# Minibinder substitutions against a bacterial phosphoenolpyruvate--glycerone phosphotransferase

Target sequence: MVGIVIVSHSRLAAEGIRELAAQMAGPDLRIIACGGMEDGSIGTDAVRIQNAMIEADSGDGVCAMVDLGSGIMSTETAMELLEFDDDHSDLRVMIADAPVLEGAVSAAVSASAGDPLEAVIAAAEEARGMKKLSD

Starting binder: SLSPAQQLMKDMQDALEKSQKELRELKSYIKRQGIGKEEARRLLLSHLDMVYQRFHDITQNFKRNN

Folding the sequences together gives this model.
């Protein structure tokens, strides 16, 4: 089952998004919130993200959802650090280029259905086209 | 012309693209030179520190000018 990591500059934002995505998911889906710095301040931490990726994985890879552009850099750096972790060097991680909330909900639905990583990413990225207002 | 908000978003997007290109080049360098795991980790985290400073400078320049 594909795991999900939610990366945000805010601890509370990451946890809130995790809670919403979990409402749409089965009980076995791993959704790990990774927000803020270790001391609780606003920011992103590549080592914390690396550890979250390891925790989220159950053998089918990890979909990463990210809030802001600088958080992308922390997440990509975590993916590179993971390649040098002997115990997890073959762990696949992909970042979905999608709004973090709507994308996380869509990813959770897809991952809960047992979809492979590429399909989970595609499901998350479809959220880019979601409108909230009618024309 | 771009509003202050639009200009800030553009500056952040440009910084992201530059930083991602640098990371790809660093990954290629690490592989090409056969750099060991500890030094690779140090180089990757050092680059990320520079990227953090880049985004910080954009934010501070925006505050100073607006």
């Amino acid at each position: 089952m594909v795991g999900i990591v939610i990366v945000s500059h805010s601890r509370l934002a990451a946890e809130g998004i995790r809670e919403l995505a979990a409402q749409m998911a089965g009980p076995d889906l791993r959704i790990i919130a990774c927000g803020g710095m270790e001391d609780g301040s606003i920011g992103t931490d590549a080592v914390r993200i690396q550890n979250a990726m390891i925790e989220a994985d159950s053998g089918d890879g990890v979909c990463a959802m990210v809030d802001l552009g600088s958080g992308i850099m922390s997440t990509e750096t975590a993916m590179e650090l993971l390649e040098f972790d002997d115990d997890h060097s073959d762990l696949r991680v992909m970042i979905a280029d999608a709004p973090v909330l709507e994308g996380a909900v869509s990813a959770a639905v897809s991952a809960s259905a047992g979809d492979p990583l590429e399909a989970v990413i595609a499901a998350a990225e479809e959220a880019r086209g979601m409108k909230k207002l009618s024309d | 012309s771009l509003s202050p908000a639009q200009q800030l978003m553009k500056d952040m997007q440009d910084a992201l693209e530059k930083s991602q290109k640098e990371l790809r080049e660093l990954k290629s360098y690490i592989k090409r030179q056969g750099i060991g795991k500890e030094e690779a980790r140090r180089l990757l985290l050092s680059h990320l520190d520079m990227v953090y400073q880049r985004f910080h400078d954009i934010t501070q320049n925006f505050k100073r000018n607006n």

Every structure and every verdict on binding here came from a computed prediction of the interface, not from measurement.

## 1. L16->W

L16->W brought a large predicted loss against the starting design, which remained the parent. In the binder's first helix, L16 had rested on target I72 and M73. With tryptophan there, the binder could not be placed reliably. The rigid indole was probably too bulky for a spot that accommodated leucine.

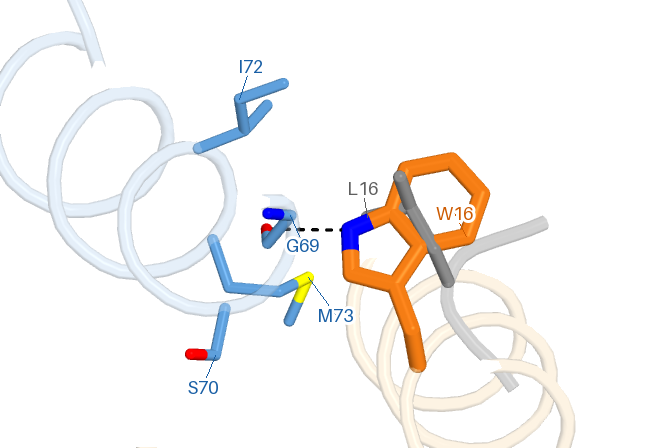
L16->W near target G69, S70, I72 and M73, with the old side chain in gray, the new one in orange and target residues in blue. Only one of the repeated predictions is pictured each time, with dashes for its possible hydrogen bonds; the discussion ignores those that don't recur across predictions.

## 2. L23->I and L45->Y

This mutant ranked far lower than the parent and was dropped. Binder L23, in the first helix, had lain against target M73 and E76, while L45 in the second only grazed target A46 and L81. No dependable bound structure emerged. Isoleucine's branch near the backbone may have fitted poorly, or tyrosine may have crowded the interface; the pair could not separate these possibilities.

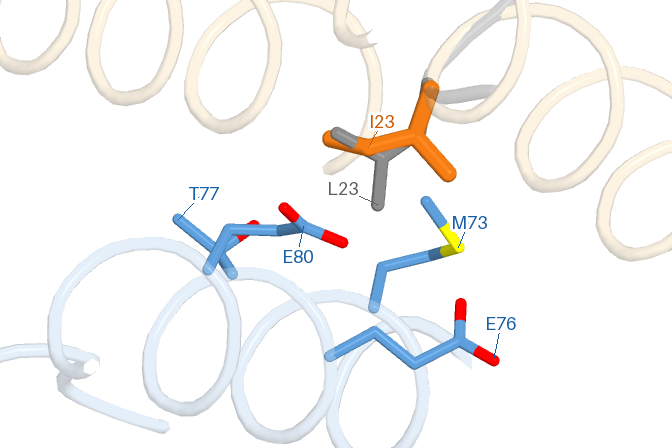
L23->I beside target M73, E76, T77 and E80.

## 3. M9->F and R41->H

Together, M9->F and R41->H gave a predicted gain, and the mutant became the parent. In the binder's first helix, F9 reached target L68, where methionine had made no lasting contact. In the second, H41 kept arginine's contact with target L81 and added F84. Both rings plausibly suited these nonpolar neighbors, though neither could be credited alone.

Elsewhere, binder L45 gained target G43 and binder Y52 gained target M37. In exchange, binder K37 lost its salt bridge to target D86, L44 left target F84, and Y52 lost its hydrogen bond to the target T44 backbone.

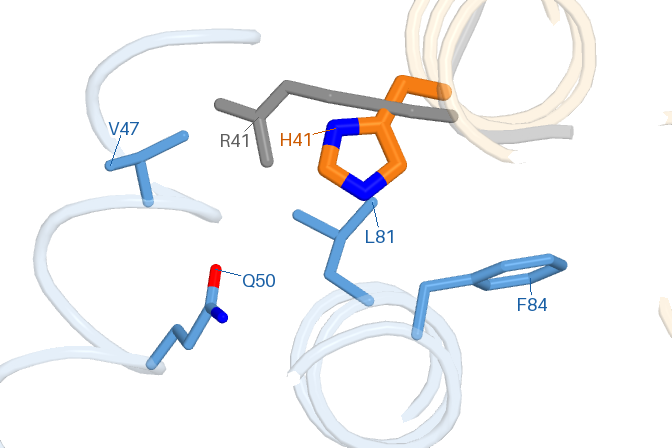
R41->H among target V47, Q50, L81 and F84.

## 4. L16->F and G36->P

A large predicted loss followed these substitutions, and the parent stayed. The binder's position became uncertain, leaving no contacts to compare. Phenylalanine again put a ring where binder L16 had met target I72 and M73. Binder G36 had no stable target contact, but it lay in the loop between the helices, where proline could have restricted the turn.

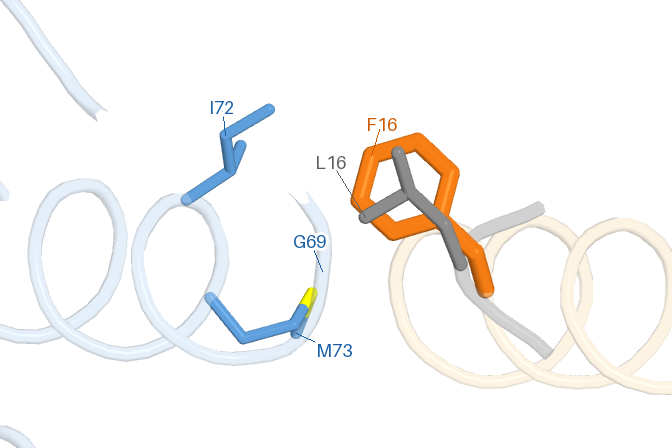
L16->F next to target G69, I72 and M73.

## 5. H47->A and Y52->F

The mutant carrying H47->A and Y52->F ranked far lower and was set aside. Both sites were in the binder's second helix: H47 had only brushed target M73, whereas Y52 had touched target M37 and S70 and hydrogen-bonded to S74. No reliable complex was predicted. Phenylalanine lacked the hydroxyl for that bond, but this did not show the bond was essential, since removing histidine could also have disturbed the binder.

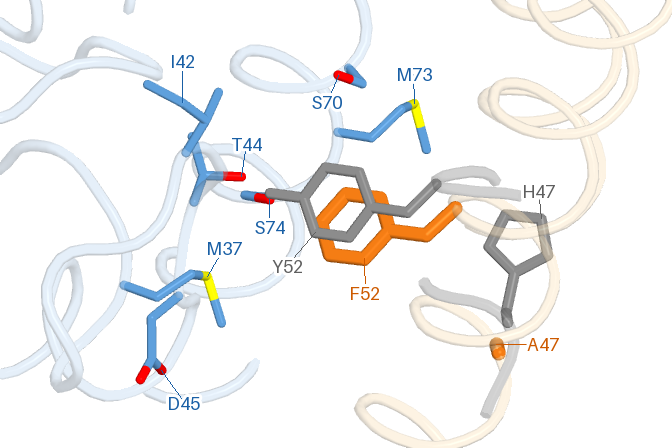
Y52->F and H47->A with target M37, T44, S70, M73 and S74.

## 6. L23->R and L48->Q

These two substitutions produced a large predicted loss and were not kept. Binder R23 stayed on target M73, left E76, hydrogen-bonded to T77 and formed a salt bridge with E80. In the second helix, binder L48 had covered target M73, S74 and T77; glutamine still touched M73 and T77 and hydrogen-bonded to S74 and T77. Target F84 also shifted from binder K37 and H41 to K27 and K31.

The new polar bonds apparently did not compensate for losing two leucines. Burying polar groups means stripping away their water, a cost that such bonds often fail to repay.

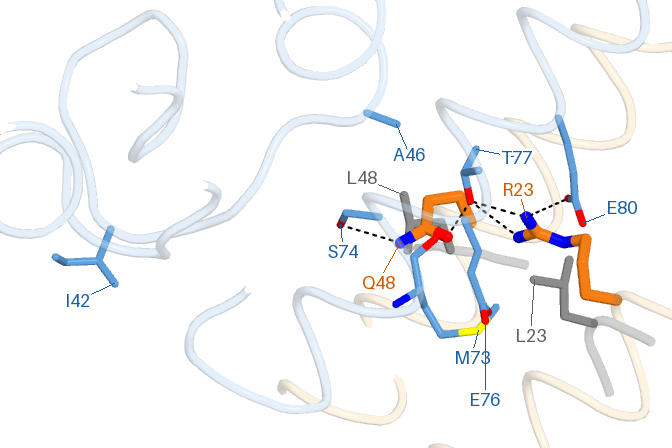
L48->Q and L23->R facing target M73, S74, E76, T77 and E80.

## 7. L23->Y and L48->M

With L23->Y and L48->M, the design ranked far lower, so the parent was unchanged. Both binder leucines had converged on target M73 from separate helices, and their replacement left no trustworthy bound arrangement. Tyrosine is larger and methionine longer and more flexible, which suggested that shape mattered here as well as hydrophobicity.

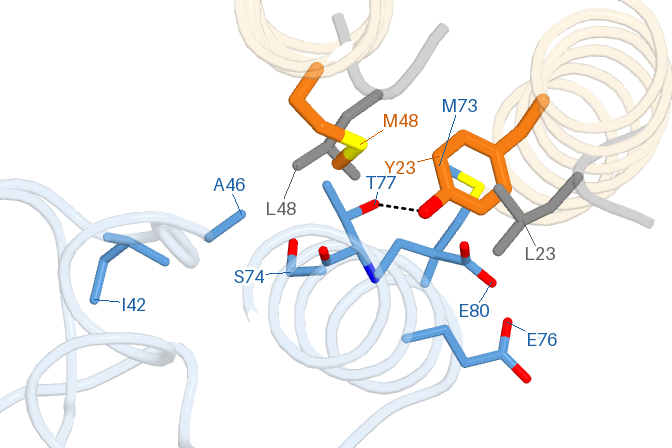
L48->M and L23->Y around target M73, S74, E76, T77 and E80.

## 8. M12->S and L48->Q

The outcome was a predicted loss, and neither substitution was carried forward. Binder M12, in the first helix, had touched target L68, a contact the small serine did not sustain. Binder Q48 left target M73, S74 and T77 for A46, hydrogen-bonding to its backbone, and binder Y52 lost target M37 and S70. Reduced nonpolar packing at either substituted site could have accounted for the decline.

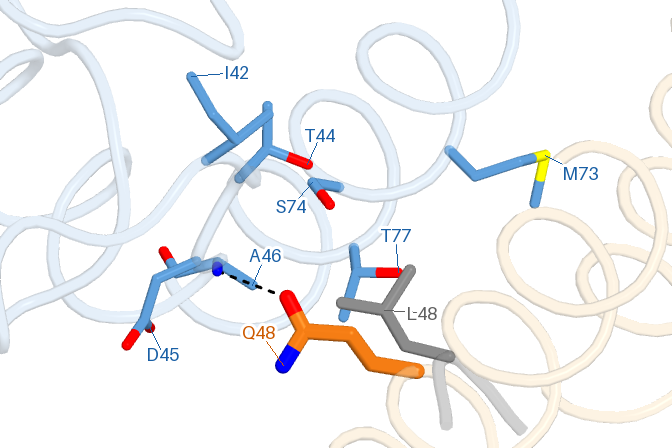
L48->Q with target A46, M73, S74 and T77.

## 9. H41->R and Y52->D

This mutant ranked about level with the parent and did not replace it. Restored binder R41 touched target L81 but not F84, while binder K37 regained its salt bridge to target D86 and L44 returned to target F84. Binder D52 only skimmed target T44 and S74, giving up tyrosine's packing and hydrogen bond. Tyrosine therefore seemed dispensable, although the two substitutions might have offset each other.

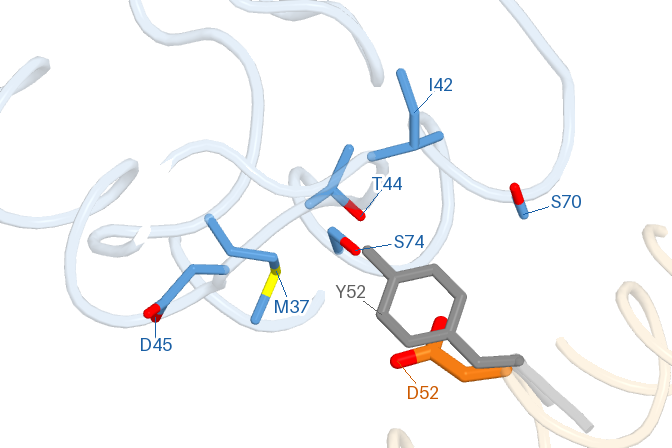
Y52->D near target M37, T44, D45, S70 and S74.

## 10. F9->H and K37->R

F9->H with K37->R ranked lower and was discarded. The more polar binder H9 did not maintain the contact with target L68. In the second helix, binder K37 had lain on target F84, but arginine made only glancing contact with F84 and D85, and binder H41 lost F84 too. Weaker nonpolar coverage at the two ends of the interface was a plausible cause.

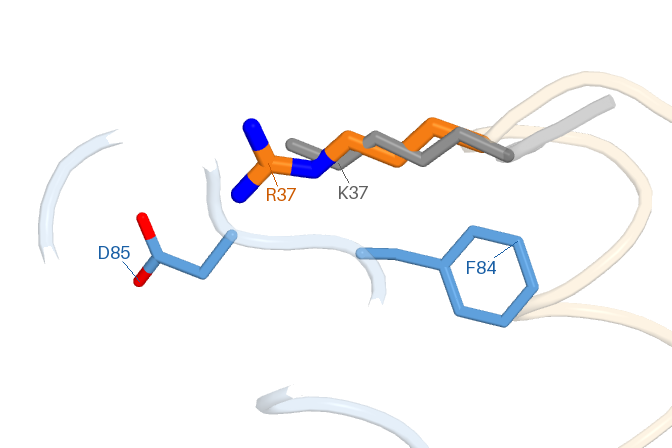
K37->R beside target F84 and D85.

## 11. Y52->K

On its own, Y52->K yielded a predicted gain, making this mutant the parent. Binder K52 gave up tyrosine's contacts with target M37, S70 and S74 and hydrogen-bonded to the target T44 backbone instead. Binder L45 lost target G43.

A long, flexible side chain ending in a hydrogen-bond donor may have suited this target loop, and its positive charge may have complemented nearby target D45, though no salt bridge appeared. The earlier aspartate and phenylalanine offered neither feature.

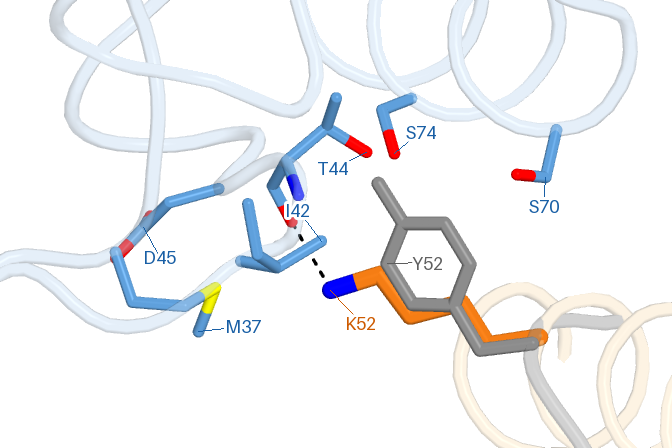
Y52->K near target M37, T44, D45, S70 and S74.

## 12. L48->M and K52->P

The predicted loss from L48->M and K52->P was large, and the parent was retained. The mutant had no credible placement on the target. Proline could not reproduce binder K52's bond to the target T44 backbone and probably distorted the second helix. Methionine also altered the side chain covering target M73, S74 and T77, so either substitution could have been responsible.

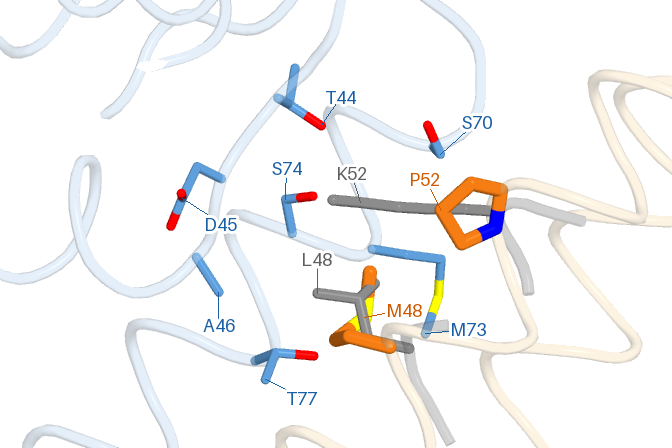
L48->M and K52->P with target T44, A46, M73, S74 and T77.

## 13. M50->K and R54->K

These substitutions left the ranking essentially unchanged and were not adopted. Neither position in the binder's second helix held a lasting target contact before or after. Lysine was presumably tolerated because it could remain in solvent, away from the interface.

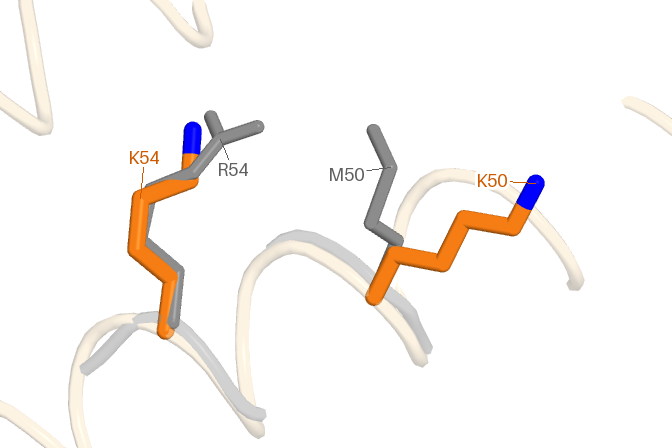
M50->K and R54->K, with no target residue close enough to be drawn.

## 14. T59->A

T59->A made no clear predicted difference, so the parent kept threonine. This site, late in the binder's second helix, had no consistent target contact with either side chain. Alanine generally favors helices more than threonine does, but any such benefit did not show in the ranking.

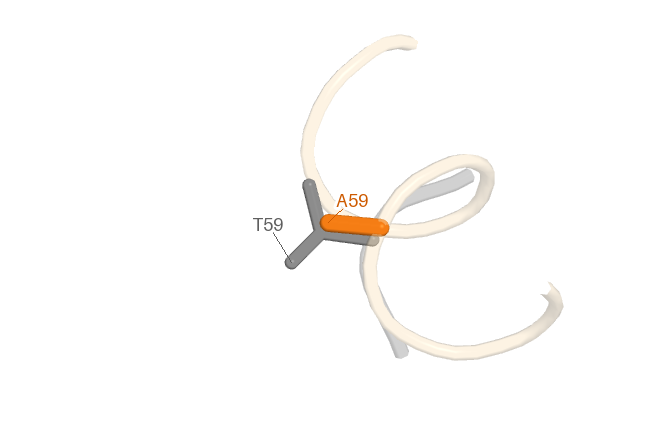
T59->A, with no target residue near enough to be shown.

## 15. L48->A

The L48->A mutant ranked far lower and was rejected. Where binder L48 had spanned target M73, S74 and T77, alanine scarcely reached T77. Binder K52 also lost its bond to the target T44 backbone. New contacts from binder I30 and L44 to target F84, and from binder L45 to target V47, did not make up for this. This single substitution gave the clearest evidence for L48, whose bulk probably filled the center of the interface and held its neighbors in position.

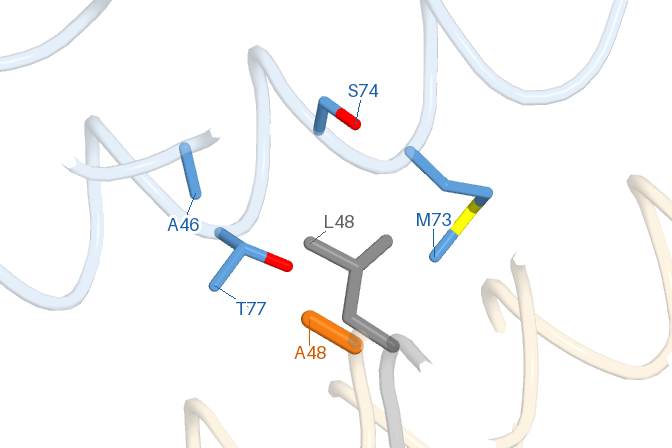
L48->A opposite target A46, M73, S74 and T77.

## 16. Q20->R and L44->I

A predicted loss came with Q20->R and L44->I, leaving the parent in place. In the first helix, binder R20 kept glutamine's packing against target M73 and E76 and turned its hydrogen bond to E76 into a salt bridge. In the second, binder I44 exchanged leucine's contacts with target E80 and L81 for T77 and F84. Isoleucine's different shape may have cost more than the charge pair added, but the contacts did not settle the cause.

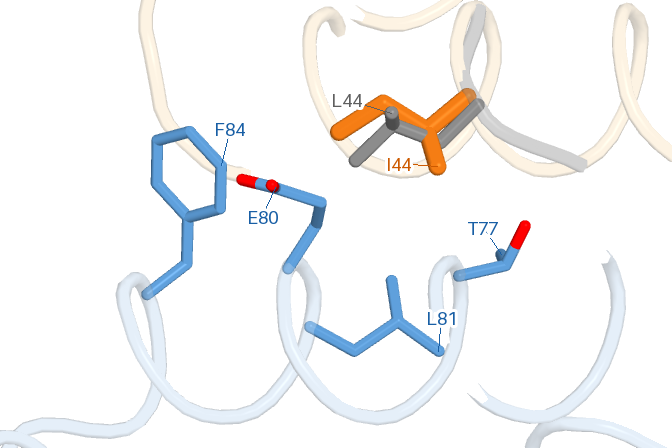
L44->I among target T77, E80, L81 and F84.

## 17. L16->F

Tested alone, L16->F ranked lower than the parent and was not retained. Binder F16 still touched target I72 and M73, but binder Q20 lost its packing on M73, while binder I30 gained target F84. The ring may have nudged the first helix out of its preferred position, consistent with the large predicted loss for the bigger tryptophan. The milder result than in mutant 4 hinted that G36->P had contributed there, although the parents differed.

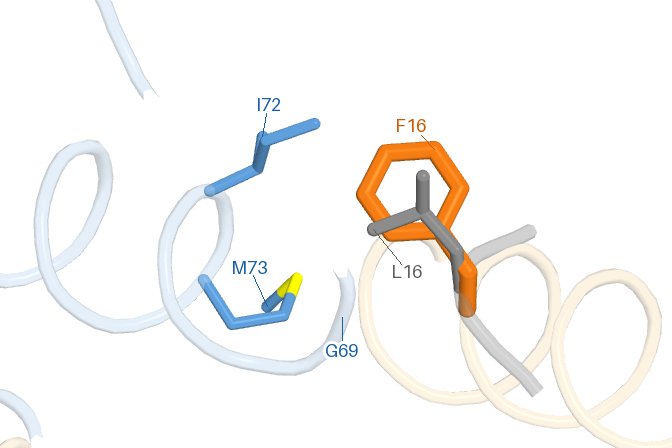
L16->F against target G69, I72 and M73.

## The final design and what the target wants

The best design was mutant 11, carrying M9->F, R41->H and Y52->K. It ranked far higher than the start and had a confidently predicted interface.

Final binder: SLSPAQQLFKDMQDALEKSQKELRELKSYIKRQGIGKEEAHRLLLSHLDMVKQRFHDITQNFKRNN

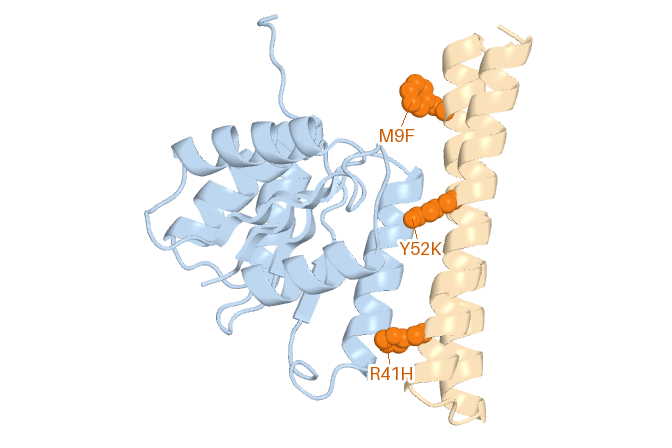
The whole final complex, with the target in pale blue, the binder in pale orange and side chains that differ from the start as orange spheres.

The predictions favored a close, largely nonpolar fit around target M73, which was surrounded by binder L16, S19, Q20, L23, L48 and V51, with F55 nearby on target G69 and S70. Single substitutions supported leucine at binder positions 16 and 48. Every mutant that changed L23 or L44 also ranked lower, though each carried a second substitution.

Toward the edges, the favored design covered target L81 with binder H41 and L44, and target F84 with binder K37, A40 and H41. Binder Q20 hydrogen-bonded to target E76, K27 formed salt bridges with target E80 and E83, and K52 reached the target T44 backbone. Of these, only K52 had an isolated predicted gain. F9 arrived together with H41, and its contact with target L68 was not among those of the final interface. Binder positions 50, 54 and 59 tolerated the substitutions tried.

The predictions argued against aromatic rings at binder position 16 and a small side chain at 48. Less directly, they disfavored prolines in the connecting loop or second helix, and trading the central leucines for polar residues, even when that created new hydrogen bonds or salt bridges.